User: A phenylalanine on a strand of this target, a DUF4440 domain-containing protein from Nocardia, is hemmed in by my nanobody's loops. What holds them there?

Target: MATTPTTGALHDRLVPLLDAWMAAIVANDAARIGEFMTDDWTMVSENGITSARDFLGFIASGALTHSAMQRVGDPVIQSHGTVAVLTVRVTNTAHYQGKRFDADEWTTDVYVETPQGWRCSLSHITAVATV

Starting nanobody: EVQLVESGGGLVQAGGSLRLSCAASGSIGSLNYMGWYRQAPGKQRVVVASISSGGSTDYSNSVKGRFTISRDNAKNTVYLQMNSLKPEDTAVYYCWLLQWPPREYWGQGTQVTVSS

Folding the sequences together gives this model.
Amino acid sequence: MATTPTTGALHDRLVPLLDAWMAAIVANDAARIGEFMTDDWTMVSENGITSARDFLGFIASGALTHSAMQRVGDPVIQSHGTVAVLTVRVTNTAHYQGKRFDADEWTTDVYVETPQGWRCSLSHITAVATV
Amino acid sequence: EVQLVESGGGLVQAGGSLRLSCAASGSIGSLNYMGWYRQAPGKQRVVVASISSGGSTDYSNSVKGRFTISRDNAKNTVYLQMNSLKPEDTAVYYCWLLQWPPREYWGQGTQVTVSS
């Protein structure tokens, strides 16, 4: 008889994982950042799809840096067996080729369970709306 | 996808003025920079001026005091007012947009020719 983890138990697993991933991003450590992601991870935004290779490459080259990243409020987590969907508002400060960006975004991360633990396979980013 | 369409180029005598416009269409987010680069014959494309979606401007040293960048966010349009033009300002001028998450877009270019 299989048991499904409670949302509380998964919350206690995934929220620290997300926080460690955000800390790696603010450290600008491309190798460490990649440990939180599947090889085929993508980021989807209104600008299209960014691959793990391109994202990590921007960071490794120094073209993209993050200096701050913080969760706003509590994440919402939905569990579906070996897949979990985590939605949270995140603010960050980044520079791309010297241009500063202060972003405030709803982020939905899809986590999958792998032999190496939970990894993010998809991040979907929606800018926080203004009225 | 984003398209950038420049207008306002042409031939002008030294000391004259031109105003370039660039209209952006497509999926344009609220966090971006727009600007102008130029490429003289046989030279690399170099920055002229940029302006953030919040209105913060930056200019190359060769154009400071002569060129003014501005934008109309409601129309997603950037302008370059070029005064006191010199023959060395002769180039193809390219509209440029950098938006967050990082993605760059370029216009097709508009010719500016400054005769002595």
């Amino acid at each position: 008889m299989a048991t499904t983890p409670t949302t509380g138990a998964l919350h206690d697993r995934l929220v620290p994982l997300l926080d460690a991933w955000m800390a790696a991003i603010v450290a600008n450590d491309a190798a460490r950042i990649g440990e939180f992601m599947t090889d085929d991870w993508t980021m989807v935004s209104e600008n299209g799809i960014t691959s793990a290779r391109d994202f990590l490459g921007f960071i490794a080259s120094g073209a993209l840096t993050h200096s701050a990243m913080q969760r706003v409020g509590d994440p919402v987590i939905q569990s579906h067996g070996t897949v979990a969907v985590l939605t949270v508002r995140v603010t960050n400060t980044a520079h791309y080729q010297g241009k500063r960006f202060d972003a405030d975004e709803w982020t939905t991360d899809v986590y999958v369970e792998t032999p190496q633990g939970w990894r993010c396979s998809l991040s979907h980013i929606t800018a926080v709306a203004t009225v | 996808e984003v398209q950038l369409v420049e207008s306002g180029g042409g031939l002008v005598q030294a000391g004259g003025s031109l105003r370039l416009s660039c209209a952006a269409s497509g999926s344009i987010g609220s966090l971006n920079y727009m600007g102008w680069y130029r490429q003289a014959p046989g030279k690399q494309r170099v920055v002229v001026a940029s302006i953030s979606s919040g209105g913060s401007t930056d200019y190359s040293n060769s154009v400071k005091g002569r060129f003014t960048i501005s934008r109309d966010n409601a129309k997603n349009t950037v302008y370059l007012q070029m005064n006191s033009l010199k023959p060395e300002d002769t180039a193809v001028y390219y509209c440029w947009l950098l938006q967050w998450p990082p993605r760059e877009y370029w216009g097709q270019g508009t010719q500016v020719t400054v005769s002595s």

Advisor: Every structure and effect here comes from computer prediction, and none is confirmed by experiment. Numbering sequentially along each chain, that residue is target Phe101, and binder Tyr33 in CDR1 and Leu98 and Trp100 in CDR3 lie against it. Tyr33 also hydrogen-bonds to the backbone of target Arg100, while CDR3 bonds to target Asn47 on a loop.

User: What if I swap the binder's Ser27 to Arg, Trp100 to Tyr and Pro101 to Leu?

Advisor: Predicted affinity falls. The smaller Tyr100 bonds to target His66 but gives up tryptophan's contacts with target Leu64, Ala103 and Glu105. Leu101 finds new hydrophobic partners, apparently without compensating.

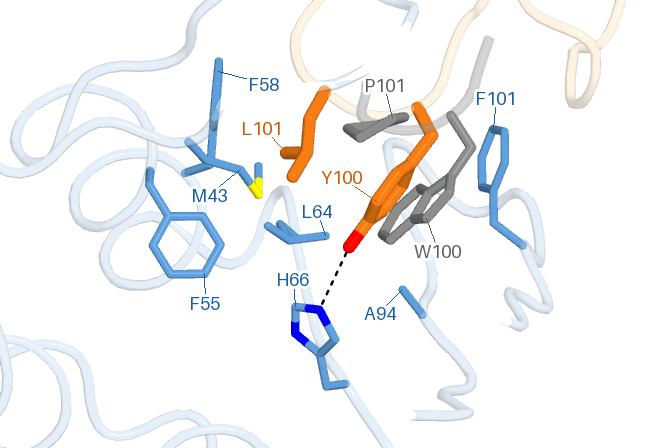
Trp100 to Tyr and Pro101 to Leu near target Phe58, His66 and Phe101, with old side chains gray, new ones orange and target residues blue. The close-ups each come from a single predicted structure, whose polar contacts are dashed; only those that persist from model to model count as bonds in the text.

User: Gly29 to Val, Tyr33 to Phe, Leu98 to Phe and Arg103 to Lys?

Advisor: Predicted binding is far weaker. The nanobody shifts, and neither new phenylalanine meets target Phe101. Lacking a hydroxyl, Phe33 also drops the bond to target Arg100.

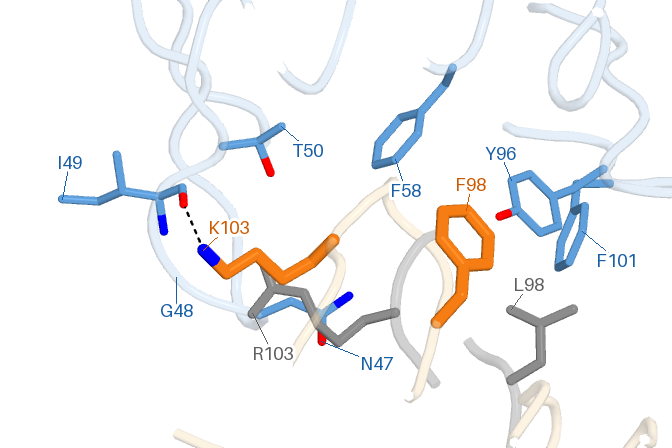
Arg103 to Lys and Leu98 to Phe near target Asn47, Ile49 and Tyr96.

User: Asn32 to Ile, Ser50 to Arg, Gln99 to Leu and Pro101 to Leu?

Advisor: This mutant is much less likely to bind, by the model, and has no reliable pose. Losing Ser50's hydrogen bond to target Lys99 and Gln99's to target Asn47 may contribute.

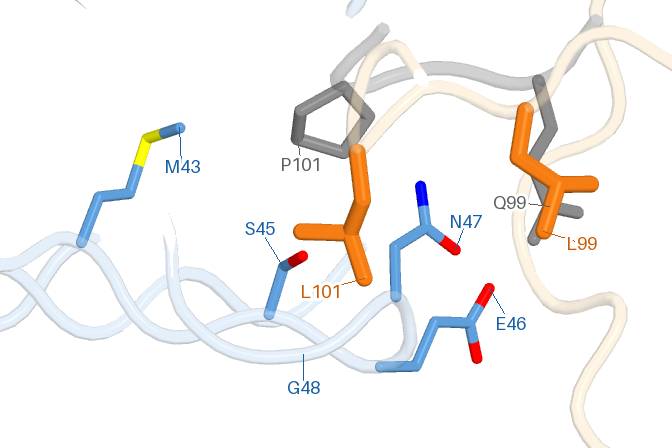
Pro101 to Leu and Gln99 to Leu, overlaid on the earlier pose near target Met43 and Asn47.

User: Gly29 to Asn, Leu31 to Ile, Asn32 to Leu and Pro102 to Leu?

Advisor: Predicted affinity falls sharply. Pro102 normally rests on target Tyr96 and may stiffen CDR3, but the mutant's placement is too uncertain to show a cause.

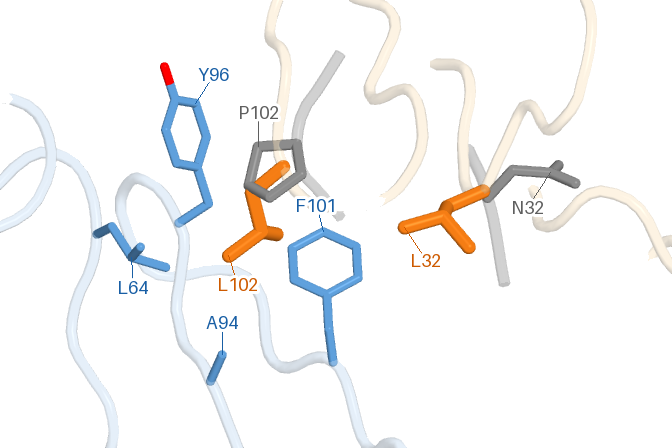
Pro102 to Leu and Asn32 to Leu near target Tyr96 and Phe101.

User: Ser30 to Arg, Tyr33 to Gln, Leu98 to His and Tyr105 to Val?

Advisor: These swaps are predicted to be strongly deleterious. No dependable complex emerges, perhaps because both Tyr33 and Leu98, which cover target Phe101, give way to more polar residues.

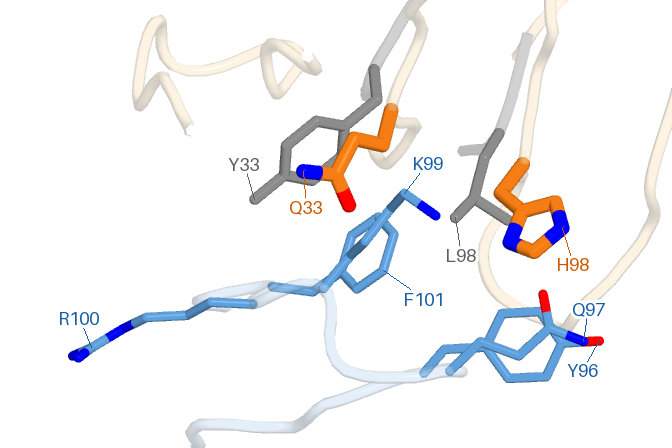
Leu98 to His and Tyr33 to Gln near target Lys99 and Phe101.

User: Tyr33 to Gln with Gln99 to Tyr, Pro101 to Val and Tyr105 to Thr?

Advisor: Again, predicted binding is far weaker. The pose is unresolved, though the swaps plausibly disturb contacts at target Phe101 and Asn47 together.

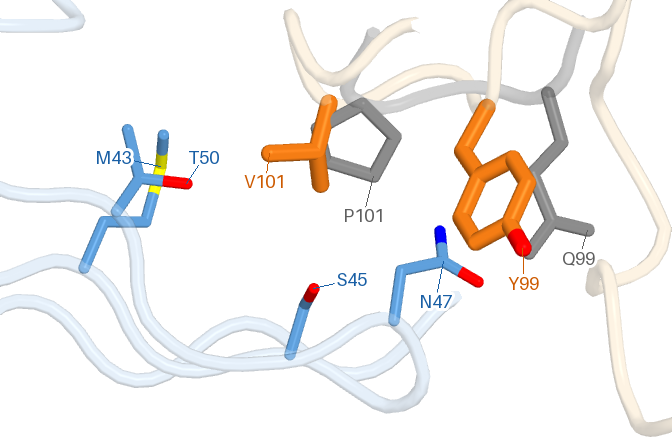
Pro101 to Val and Gln99 to Tyr near target Met43 and Asn47.

User: Ser30 to Lys and Tyr33 to Leu?

Advisor: The pair is predicted to weaken binding greatly, leaving no trustworthy pose. Ser30 only grazes the target, so the likelier cost is losing Tyr33's ring and hydrogen bond.

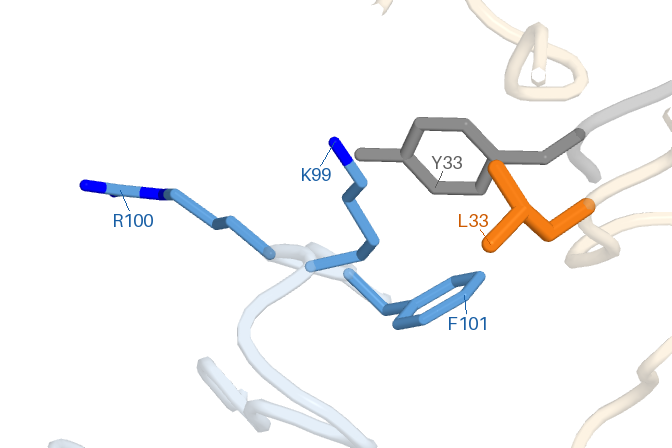
Tyr33 to Leu near target Lys99, Arg100 and Phe101.

User: Ser27 to Lys and Leu31 to Phe?

Advisor: This is predicted to be neutral, so the starting sequence remains the working design. Position 31 trades target Ala103 for Phe101, and Lys27 has no lasting partner, suggesting some tolerance at both spots.

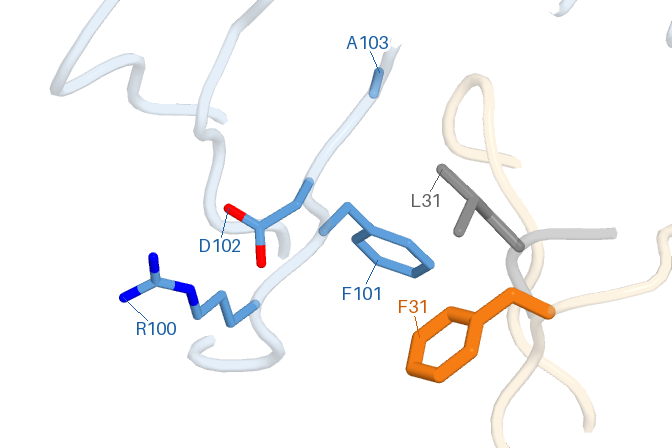
Leu31 to Phe near target Phe101 and Ala103.

User: Ser27 to Asp, Gly29 to Ser, Tyr33 to Ile and Leu98 to Ser?

Advisor: Binding becomes much less likely, by the model. The mutant cannot be placed reliably; Ile33 and little Ser98 probably cover target Lys99 and Phe101 poorly.

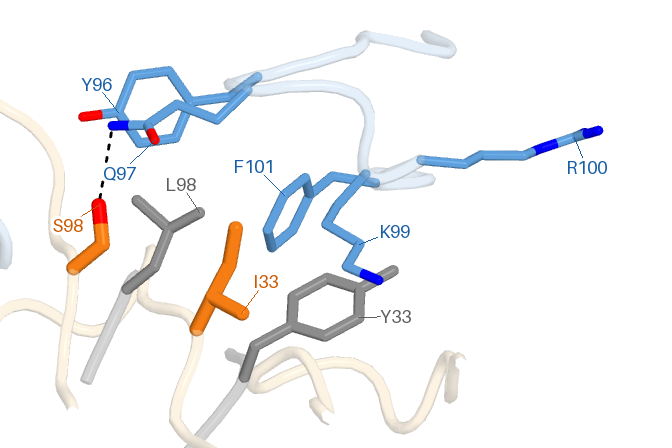
Tyr33 to Ile and Leu98 to Ser near target Tyr96, Lys99 and Phe101.

User: Ser27 to Val, Leu31 to Val, Leu98 to Met and Arg103 to Met?

Advisor: Predicted affinity falls steeply, even with Tyr33 intact. Flexible methionine may replace Leu98's packing badly and cannot reproduce Arg103's bond to target Asn47, but no firm pose supports that reading.

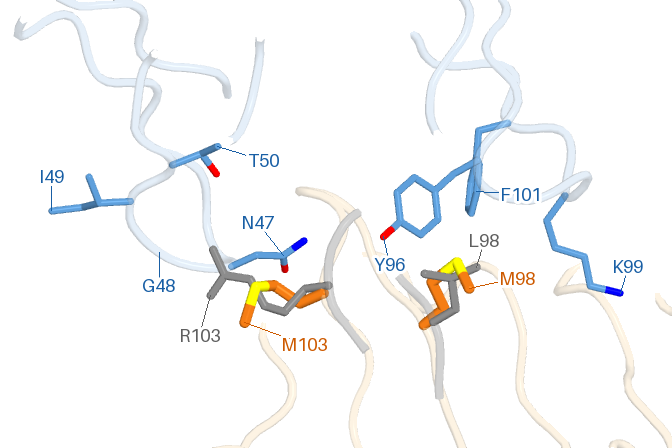
Leu98 to Met and Arg103 to Met, overlaid on the earlier pose near target Asn47 and Tyr96.

User: Ser27 to His, Ser50 to Trp and Pro102 to Ile?

Advisor: Predicted binding is weaker. His27 bonds to target Glu46 and Ile102 reaches target Phe58. However, position 50 loses its bond to target Lys99, and CDR3 loses packing against target Met43, Ser45 and Leu64, which may outweigh the gains.

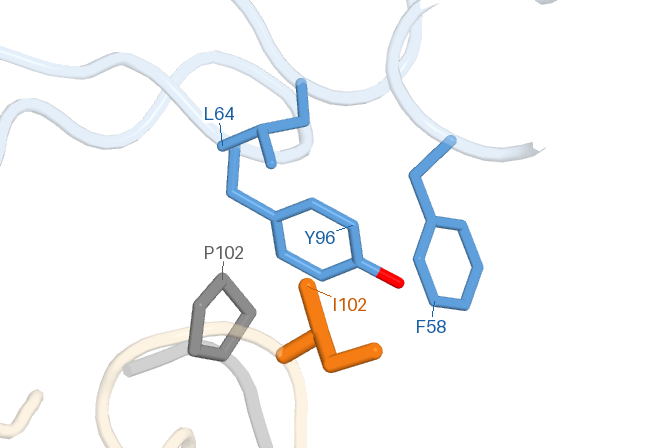
Pro102 to Ile near target Phe58, Leu64 and Tyr96.

User: Gly29 to Arg, Leu31 to Arg and Arg103 to Lys?

Advisor: Predicted affinity rises, and this becomes the working design. Arg29 lies along target Glu46 and hydrogen-bonds to its backbone and to target Asn47, while Arg31 and Lys103 only brush the surface. A long, positive donor seems suited to this acidic loop, though no swap is isolated.

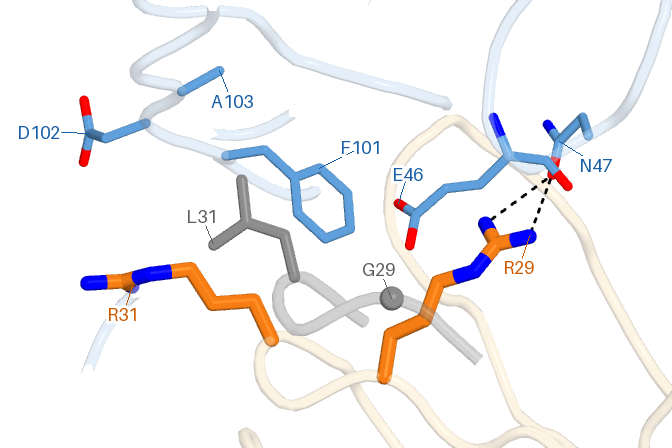
Leu31 to Arg and Gly29 to Arg near target Glu46, Asn47 and Phe101.

User: From there, Tyr33 to Phe, Pro101 to Arg and Pro102 to Met?

Advisor: The combination is predicted to be strongly deleterious, despite a salt bridge from Arg101 to target Glu105. Phe33 keeps its packing but loses the bond to target Arg100, hinting that the hydroxyl matters. Trp100 also leaves target Leu64.

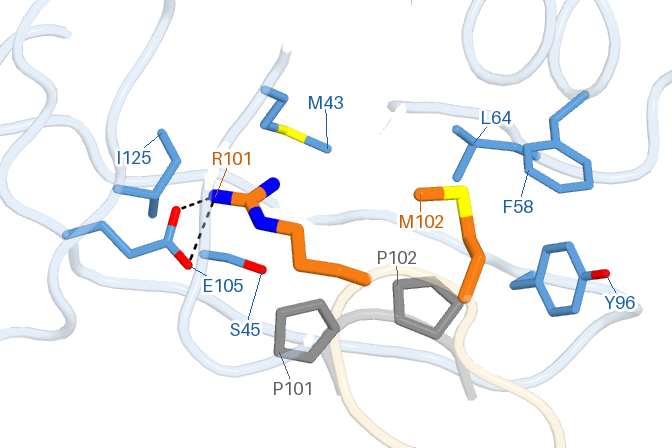
Pro101 to Arg and Pro102 to Met near target Phe58, Tyr96 and Glu105.

User: Arg29 to Gly, Ser52 to Thr, Asp58 to Glu and Lys103 to Arg?

Advisor: Predicted binding is about unchanged, and the working design stays. Arg29's side-chain contacts vanish, but Glu58 forms a salt bridge with target Lys99, and Ser30 and Arg103 bond to the target loop, possibly offsetting the loss.

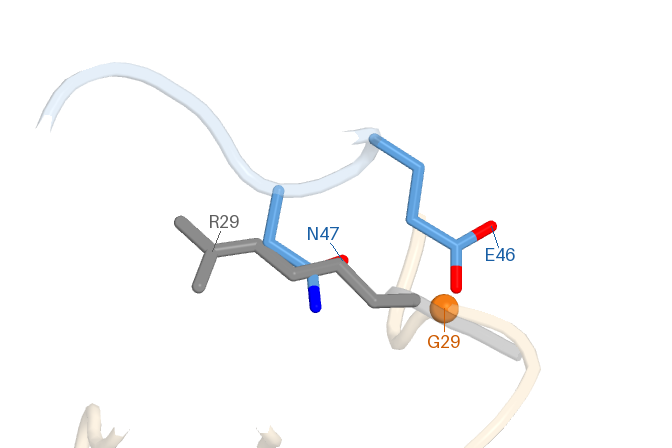
Arg29 to Gly near target Glu46 and Asn47, with the old binder overlaid on the new pose.

User: Asn32 to Lys and Tyr33 to His?

Advisor: These swaps are predicted to strengthen binding, and both carry forward. Histidine, another ring able to donate a hydrogen bond, preserves tyrosine's contacts, while Lys32 merely skims target Phe101. The contacts don't explain the gain.

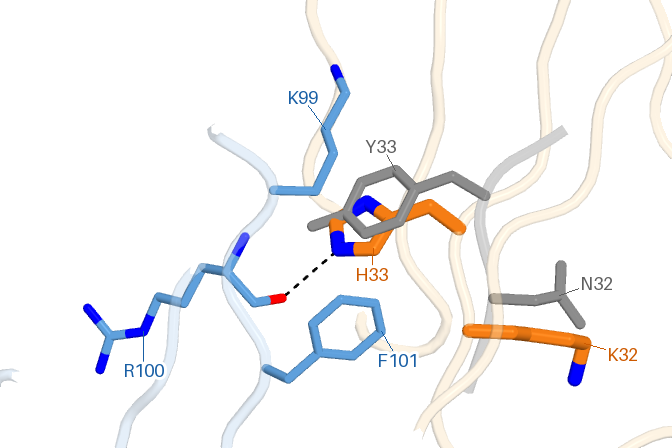
Tyr33 to His and Asn32 to Lys near target Lys99, Arg100 and Phe101.

User: His33 to Tyr, Ser50 to Thr, Pro101 to Leu and Pro102 to Met?

Advisor: This mutant is more likely to bind, by the model, and becomes the working design. The pose shifts: Leu101 settles against target Phe58, Leu64 and Tyr96, Met102's backbone bonds to that tyrosine, and Ser30 and Arg31 bond to target Glu46. Removing both prolines may let CDR3 fit the hydrophobic patch. Leu101 also appears in earlier losing mutants, so its value probably depends on its neighbours.

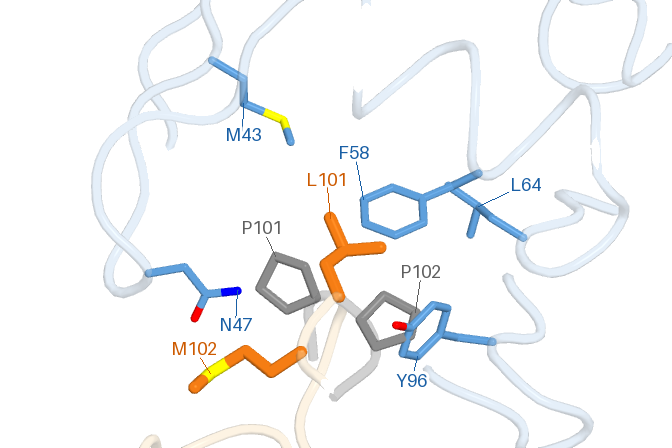
Pro101 to Leu and Pro102 to Met near target Phe58, Leu64 and Tyr96, with the old binder overlaid on the new pose.

User: Arg29 to Asp, Ser30 to Ala, Tyr33 to His and Leu98 to Asn?

Advisor: Predicted affinity falls a long way, with no convincing pose. His33 is tolerated earlier, so suspicion falls elsewhere: Asp29 could repel target Glu46, Ala30 lacks serine's hydroxyl, and Asn98 makes a hydrophobic contact polar.

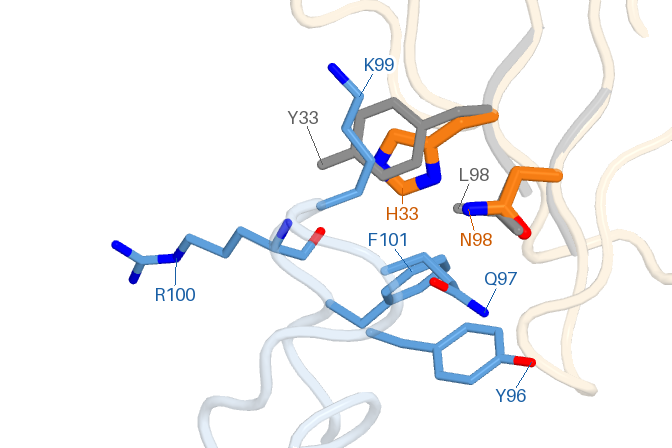
Leu98 to Asn and Tyr33 to His, overlaid on the earlier pose near target Tyr96, Lys99 and Phe101.

User: Ser30 to Lys and Lys32 to Ser?

Advisor: Together they are predicted to weaken binding. Positions 30 and 31 lose their hydrogen bonds to target Glu46, while position 32 stays marginal. Lysine's charge seems a poor substitute for serine's well-placed hydroxyl.

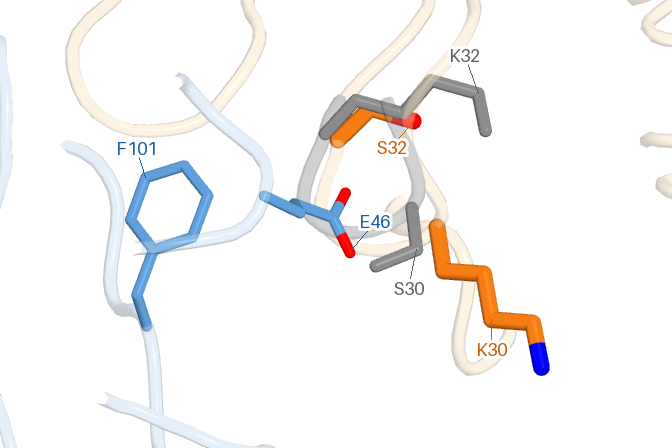
Ser30 to Lys and Lys32 to Ser near target Glu46 and Phe101.

User: Which design comes out best overall?

Advisor: The working design, with far stronger predicted binding than the start: EVQLVESGGGLVQAGGSLRLSCAASGSIRSRKYMGWYRQAPGKQRVVVATISSGGSTDYSNSVKGRFTISRDNAKNTVYLQMNSLKPEDTAVYYCWLLQWLMKEYWGQGTQVTVSS

It carries Gly29 to Arg, Leu31 to Arg, Asn32 to Lys, Ser50 to Thr, Pro101 to Leu, Pro102 to Met and Arg103 to Lys, and its interface is modelled with confidence.

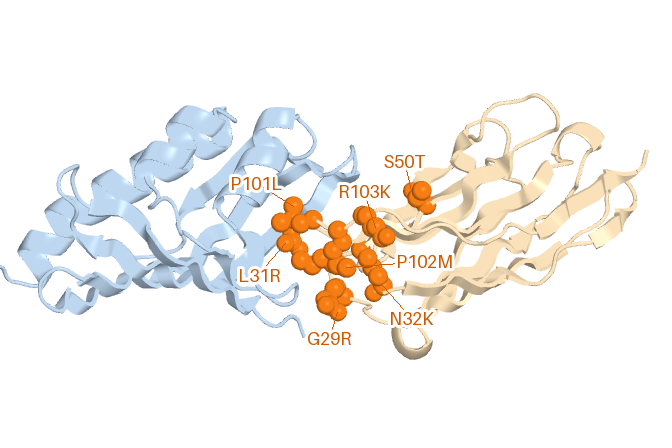
The whole final complex, target pale blue and binder pale orange, with side chains that differ from the start as orange spheres.

User: So what does this target want from a binder?

Advisor: The predictions favor hydrogen-bond donors in CDR1: Arg29, Ser30 and the backbone of Arg31 engage target Glu46, and Arg31 forms a salt bridge with target Glu105. At binder position 33 they favor tyrosine or histidine, rings that cover target Lys99 and Phe101 while bonding to the backbone of target Arg100.

In CDR3 they favor hydrophobic side chains: Leu98 against target Tyr96, Trp100 spanning target Leu64, Ala94, Tyr96 and Phe101, and, alongside Met102, Leu101 reaching target Phe58.

They disfavor lysine at binder position 30, a residue lacking either ring or donor at 33, replacing Leu98 and, more tentatively, shrinking Trp100. Because every mutant combines swaps, each of these preferences is an inference.